Edits to a minibinder against a Paracidovorax DUF3077 protein

The target was a DUF3077 domain-containing protein from Paracidovorax.

Target sequence: MSNDQSRRAMSDAEKVEAVEALSKQLLSCALQATNAGVALDALVTAYINCASHLGLLDQVPVAAAAMSEASIHILNVQRQLGQGRMGTAIH

Starting binder sequence: SPLTASELVDEIIEVVKESPPSNLSEAILEFLEENREDVEKIFSEAPGKSEEETFKILVDLIIKFLKKKGASLLFIVFFYMLLKYLIIQILANN

This is the structural model for those sequences.
């Protein structure tokens, strides 16, 4: 039985890499905004519009919960490490 | 002074433990404890590689671990994002 290699689905690793690469492009675009609130609101609005377009709005609450969990950890790390941060020298 | 691979893993574990526990943080701790030798090898070999190569190898190990637990793609991405953030911030703080 032959496989159709030209239409192979993305591996999990390829999906993670694609998400990372695309997120960098979206970040670059959003940071062109002169107002930080506009940048963040544009990304959230785009996410919801994309989910709606793809018929995946029911996934939005799950994604929001995961985002909240991850952001809490990032904030805690920033507080723990940032308290000792006094300008980092690069050698 | 530069952290050894073992010291970096220990510091990541300590930072994660100082936060309220969550599904994400508990999975990271389990990953680091069960895969410690592989993670230390990745860190010890990192100076001879680009950042991108190092994190690509780490992603493969993360996926192998999380796939056995039935994790969603989004969970895998946030797991990786948080772990990468911790690594970068801890190294920058030294």
């Amino acid at each position: 039985m032959s496989n159709d290699q030209s239409r192979r689905a993305m591996s999990d690793a390829e999906k993670v890499e694609a998400v990372e690469a695309l997120s960098k492009q979206l970040l670059s675009c959003a940071l062109q905004a002169t107002n930080a609130g506009v940048a963040l609101d544009a990304l959230v609005t785009a996410y919801i519009n994309c989910a709606s377009h793809l018929g995946l709005l029911d996934q939005v609450p799950v994604a929001a919960a995961a985002m909240s969990e991850a952001s809490i950890h990032i904030l805690n790390v920033q507080r723990q490490l940032g308290q000792g941060r006094m300008g980092t020298a690069i050698h | 002074s530069p952290l050894t691979a073992s010291e970096l893993v220990d510091e990541i574990i300590e930072v994660v433990k100082e936060s309220p526990p969550s599904n994400l943080s508990e999975a990271i701790l389990e990953f680091l404890e069960e895969n410690r030798e592989d993670v230390e090898k990745i860190f010890s070999e990192a100076p001879g590689k680009s950042e991108e190569e190092t994190f690509k190898i780490l992603v493969d190990l993360i996926i192998k671990f999380l796939k056995k637990k039935g994790a969603s793609l989004l969970f895998i991405v946030f797991f990786y994002m948080l772990l990468k953030y911790l690594i970068i911030q801890i190294l920058a703080n030294n």

Every structure here, and every gain, loss or lack of change in binding, was computed rather than measured.

The first mutant carried Asn23Pro, in helix 2 of the binder, where the asparagine only grazed the target's Glu69. Predicted binding was unchanged, and the starting design remained the parent sequence. The proline rested against Glu69 and binder Ser22 gained a hydrogen bond to that glutamate, while binder Ser19 switched its hydrogen bond from target Asn76 to Gln80. These rearrangements apparently added up to no advantage.

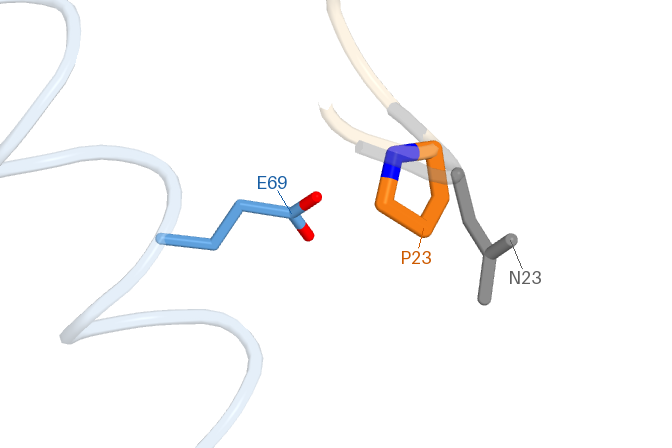
Asn23Pro beside target Glu69, with the old side chain in gray, the new one in orange and the target in blue. Each close-up shows one of several predicted models, with close polar atoms joined by dashes; a bond that most other predictions lack is treated as absent in the text.

Ile63Tyr replaced a helix 3 isoleucine that lay against the target's Asp12 and Ala13. Predicted affinity was lower, and the edit was dropped. The mutant could not be placed reliably on the target, so there were no new contacts to interpret. Possibly a long, rigid aromatic side chain did not fit the space that suited isoleucine.

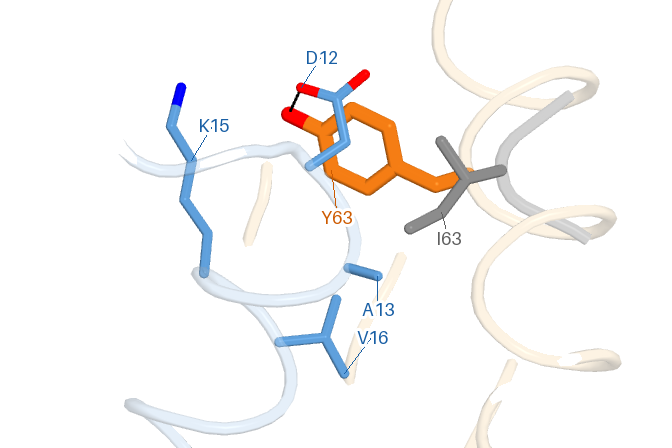
Ile63Tyr with target Asp12, Ala13, Lys15 and Val16.

Asn23Gln returned to the asparagine at the fringe of target Glu69. The mutant was level with the parent sequence by the score and was not kept. Glutamine offered the same amide on a longer arm, yet it too only brushed the glutamate.

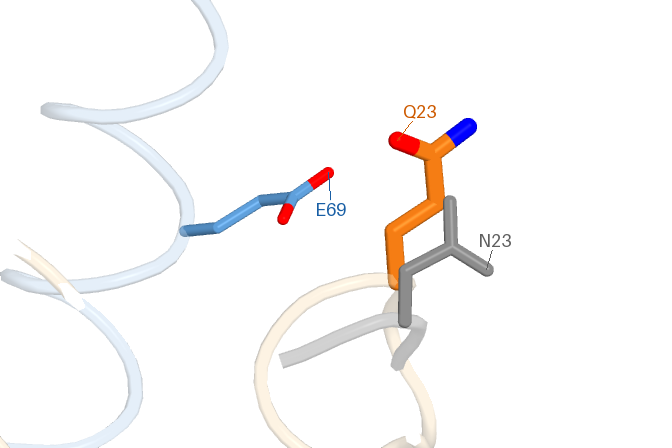
Asn23Gln near target Glu69.

At the end of helix 4, Asn93Tyr altered a residue in marginal contact with the target's Leu81 and Arg85. Predicted affinity stayed about the same, so asparagine remained. The tyrosine leaned on Leu81 and hydrogen-bonded to the backbone of target Gly84. Contacts so near the ends of both chains may have been too mobile to count for much.

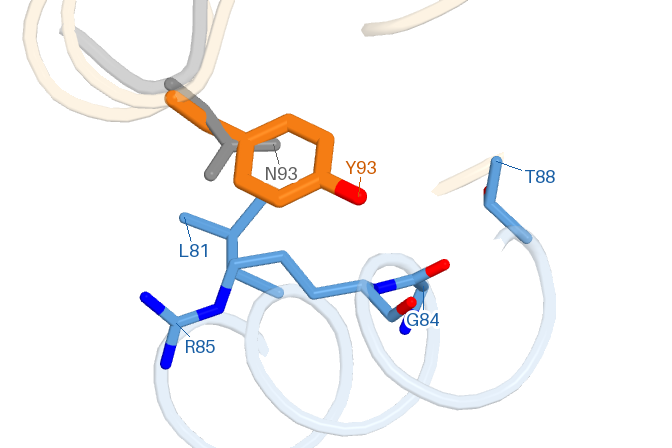
Asn93Tyr with target Leu81, Gly84, Arg85 and Thr88.

Ser22Ile fell in the loop between the binder's first two helices, where the serine touched target Glu69 and hydrogen-bonded to target His73. This edit reduced predicted binding and was discarded. No dependable model of the complex emerged, but isoleucine has no hydroxyl to make that bond, and its branched bulk may also have crowded the loop.

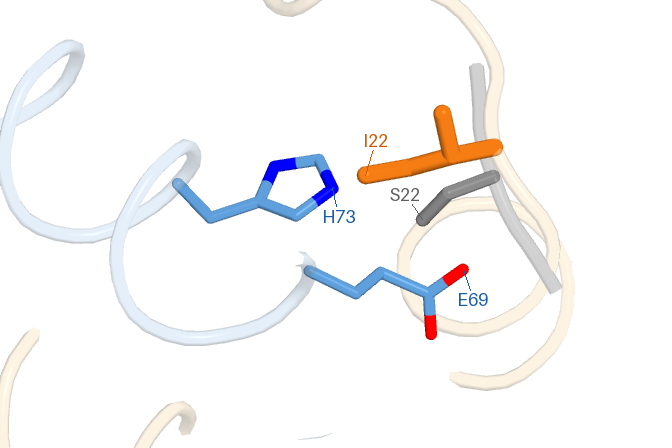
Ser22Ile laid onto the pose of the parent sequence, with target Glu69 and His73.

Ala92Arg put a long, positively charged side chain late in helix 4, where alanine had no consistent contact with the target. There was no appreciable change in predicted binding, and the parent sequence stood. The arginine found no lasting partner either, which was probably why it made no difference.

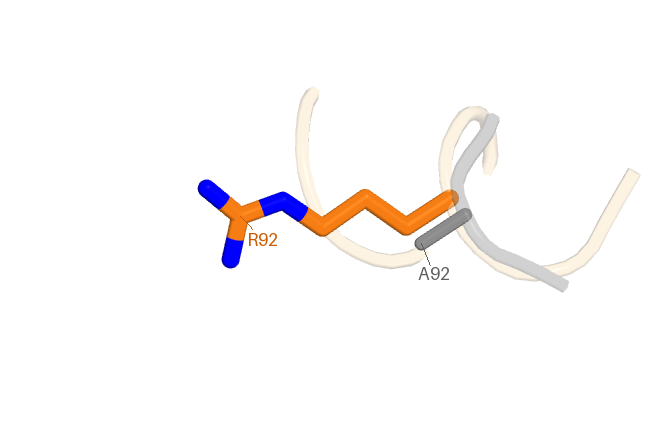
Ala92Arg, with no target residue near enough to be drawn.

In helix 1, Glu18Asn exchanged a glutamate lying against target Gln80 for a shorter, neutral amide. Predicted binding was improved, and this mutant became the parent sequence. The contact with Gln80 was now a hydrogen bond from the backbone of binder residue 18. The benefit may therefore have been indirect, with asparagine letting the end of the helix present its main chain more favorably.

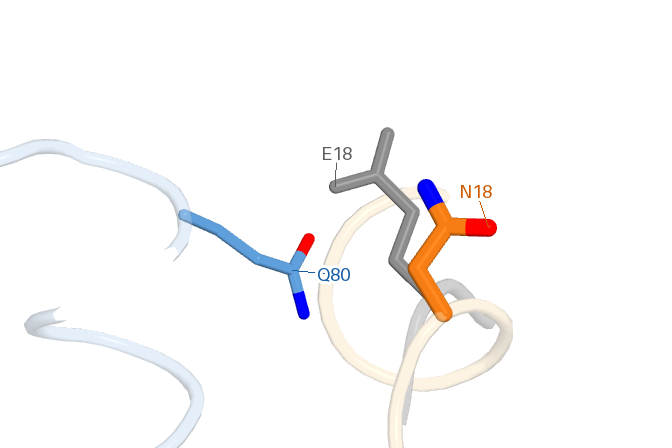
Glu18Asn beside target Gln80.

Gln89Arg changed a helix 4 glutamine that just reached the target's Val77 and Leu81. The mutant was neither superior nor inferior by the score, and it was set aside. Arginine settled against Val77, and binder Ser25 regained a contact with target His73. Any benefit may have been offset by bringing a charge toward a nonpolar surface.

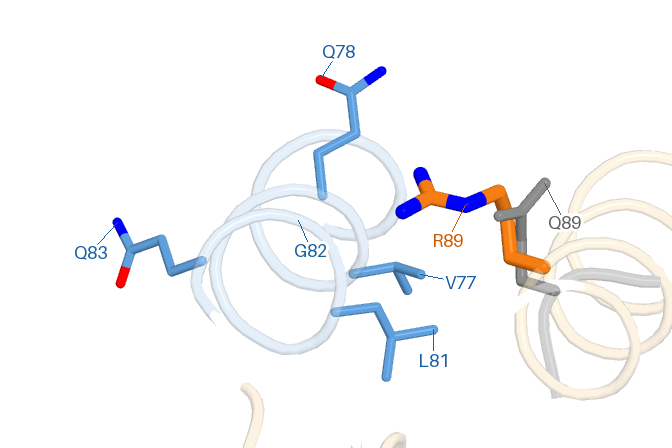
Gln89Arg with target Val77, Gln78, Leu81, Gly82 and Gln83.

One turn back along helix 4, Leu86Ile swapped a leucine in contact with target Val77 for its isomer. Predicted affinity was higher, and Ile86 joined Asn18 in the parent sequence. Isoleucine kept the Val77 contact, while the neighboring binder Tyr85 gained packing against target Gln78. Since size and hydrophobicity hardly changed, shape was the likely cause, with branching nearer the backbone perhaps letting this stretch of helix seat better.

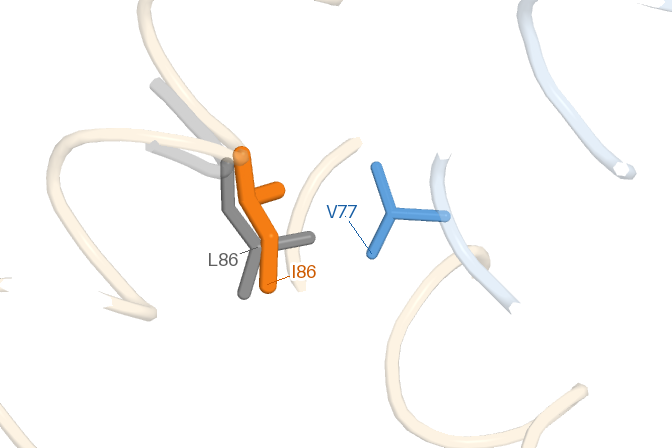
Leu86Ile against target Val77.

Asn93Lys came next, at an asparagine that in the current parent sequence hydrogen-bonded to the backbone of target Leu81. The edit left predicted binding unchanged and was not carried forward. Lysine lay against Leu81 in place of that bond, and binder Val59 lost its contact with target Val16. The hydrogen bond thus appeared to be replaceable.

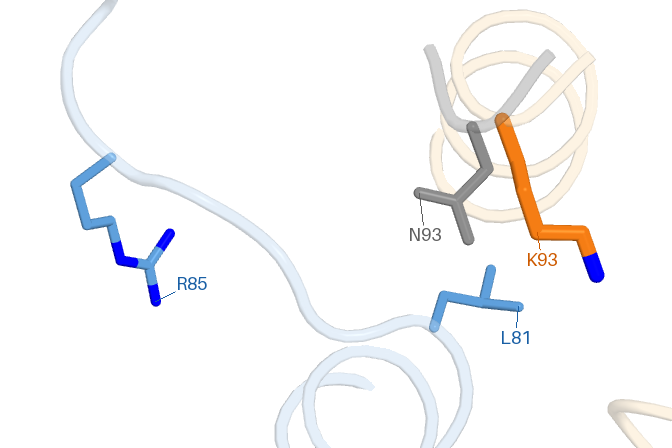
Asn93Lys with target Leu81 and Arg85.

Lys67Glu reversed the charge of a helix 3 lysine that touched target Asp12 and formed a salt bridge with it. Predicted affinity was essentially the same, and lysine was retained. The glutamate still touched Asp12, now putting like charges together, while binder Ser22 gained a hydrogen bond to target Glu69. The salt bridge may have been worth little, as is common when water screens an ion pair, or the new bond may have compensated.

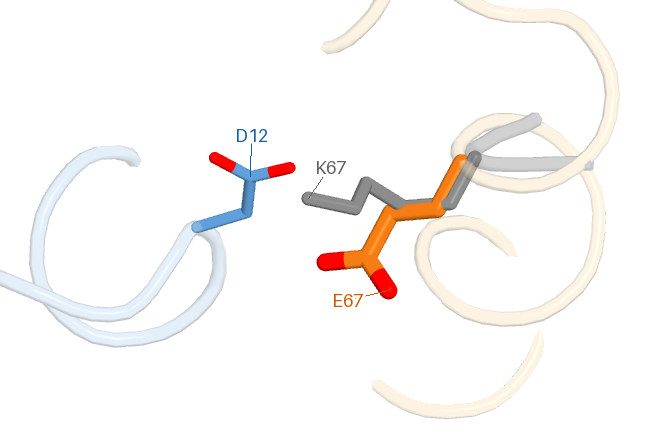
Lys67Glu beside target Asp12.

Ala92Phe placed an aromatic ring at the helix 4 alanine that lacked a regular target partner. By the score, the mutant matched the parent sequence, which stayed as it was. Like arginine before it, phenylalanine made no persistent contact, suggesting that this position lay outside the working interface.

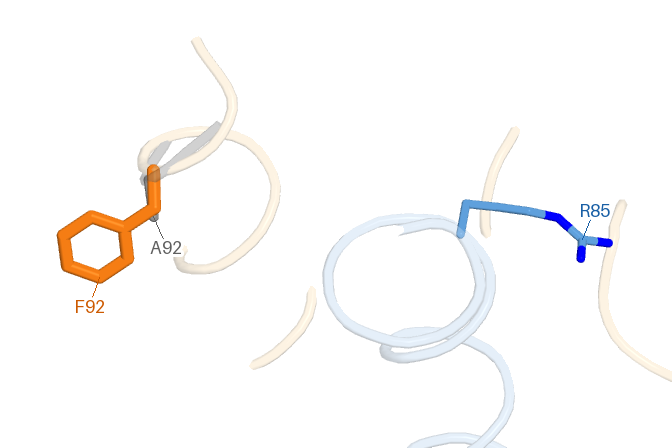
Ala92Phe with target Arg85.

The next mutant combined Val15Gln in helix 1 with Pro20His in the following loop. The valine's backbone hydrogen-bonded to target Gln80, and the proline skimmed target His73 and Asn76. The pair was inferior by the score, and neither edit was kept. Gln15 lay against target Leu81 without the backbone bond, and His20 only grazed His73. Binder Ser19 gave up its hydrogen bond to Gln80 to touch and bond with His73, which binder Ser25 also contacted. Losing the bonds to Gln80 was a plausible cost, as was losing proline's rigidity, but the two edits could not be judged separately.

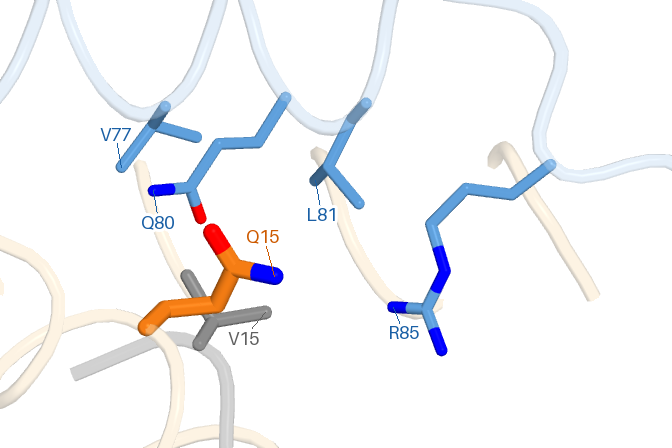
Val15Gln with target Val77, Gln80, Leu81 and Arg85.

Asn93Ile made position 93 hydrophobic, removing the amide that bonded to the backbone of target Leu81. Predicted binding held steady, and the edit was not adopted. Isoleucine contacted both Leu81 and Arg85 of the target. With aromatic, charged and aliphatic replacements all equivalent to asparagine, this position seemed largely indifferent to chemistry.

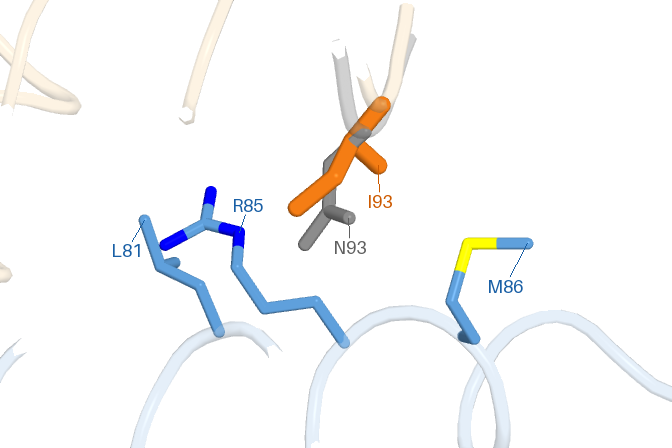
Asn93Ile with target Leu81, Arg85 and Met86.

Leu24Val and Leu73Met were made together. Binder Leu24, in helix 2, sat against target Glu69 and Ala70 and bonded to Glu69 through its backbone, while binder Leu73, in helix 4, touched target Lys15. Predicted binding was reduced, so both leucines stayed. Val24 made only glancing contact with target Glu69 and His73, whereas Met73 kept Lys15 and also reached target Asp12. The shorter valine's loss of packing and of the backbone bond looked the likelier cause, although no mutant isolated it.

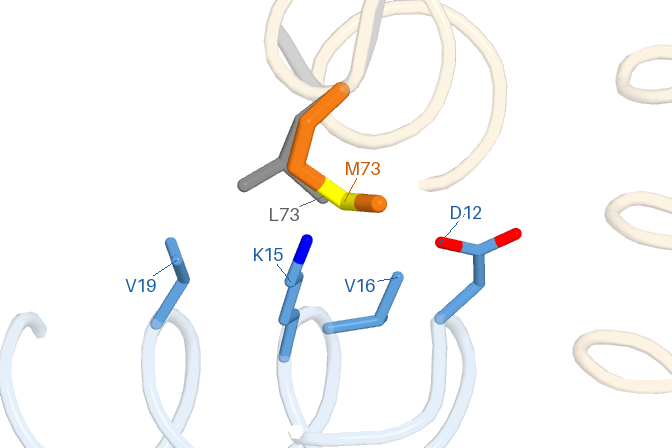
Leu73Met with target Asp12, Lys15, Val16 and Val19.

Val59Leu lengthened a helix 3 side chain that rested on target Val16. The mutant was superior by the score, and Leu59 entered the parent sequence. Leucine had the same partner, so the contacts alone did not explain the gain. Its extra carbon may have filled the space beside Val16 more completely.

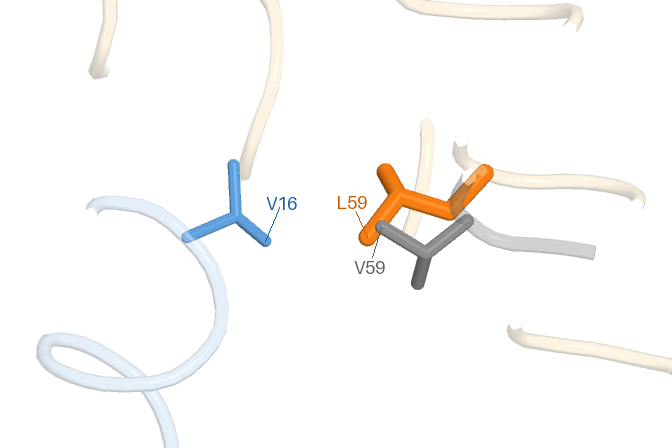
Val59Leu against target Val16.

Ser19Leu was paired with Tyr80Asn. In the loop, the serine touched target Asn76 and hydrogen-bonded to target Gln80, and in helix 4 the tyrosine lay against target Glu20. Predicted affinity was much higher, and both edits were kept. Leu19 gave up the Gln80 bond and covered target His73 as well as Asn76, while Asn80 hydrogen-bonded to Glu20. Binder Pro20 and Leu24 also closed onto His73, binder Ser22 gained a bond to target Glu69, and binder Lys67 no longer packed against target Asp12. A nonpolar cluster around the histidine and a compact hydrogen-bond donor facing the glutamate could each have helped, and the credit could not be divided between them.

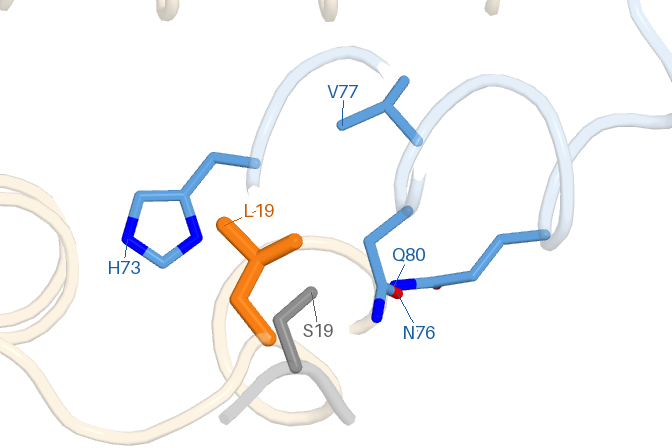
Ser19Leu with target His73, Asn76, Val77 and Gln80.

That mutant was the best of the series. It differed from the starting design by Glu18Asn, Ser19Leu, Val59Leu, Tyr80Asn and Leu86Ile, its predicted binding was greatly improved, and its interface was modelled with confidence.

Final binder sequence: SPLTASELVDEIIEVVKNLPPSNLSEAILEFLEENREDVEKIFSEAPGKSEEETFKILLDLIIKFLKKKGASLLFIVFFNMLLKYIIIQILANN

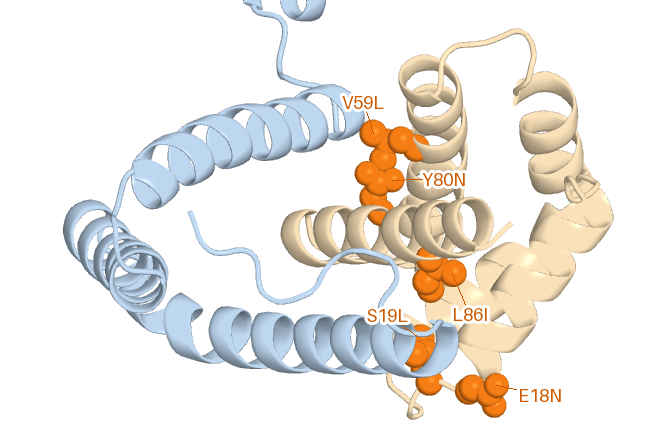
The whole final complex, with the target in pale blue, the binder in pale orange and the side chains that differ from the start as orange spheres.

Taken together, the predictions favored a binder that laid closely fitting nonpolar side chains across two helical stretches of the target. On the first, binder Leu59, Ile63, Leu73 and Val77 covered the patch formed by target Asp12, Ala13, Lys15, Val16 and Val19. Leucine was preferred to valine at binder position 59, and isoleucine to tyrosine at 63. Beside this patch, target Glu20 received a hydrogen bond from binder Asn80 and a salt bridge from binder Lys84.

On the second stretch, binder Leu74, Phe78, Leu82, Tyr85 and Ile86 followed the target surface from Ala63 to Gln78. Of these only position 86 was varied, and there isoleucine was favored over leucine against target Val77. Binder Leu19, Pro20 and Leu24 gathered around target His73, with the small, polar Ser22 bonding to both that histidine and target Glu69. Nearby, the backbone of binder Val15 held target Gln80, and asparagine was preferred to glutamate at binder position 18.

The predictions argued against tyrosine at binder position 63, isoleucine at 22, and the pairs Val15Gln with Pro20His and Leu24Val with Leu73Met. They gave no reward for the edits tried at binder positions 23, 67, 89, 92 and 93, even where contacts were added. What they favored was aliphatic side chains of suitable length and branching at sites already touching the target, with small polar residues placed to meet its glutamates.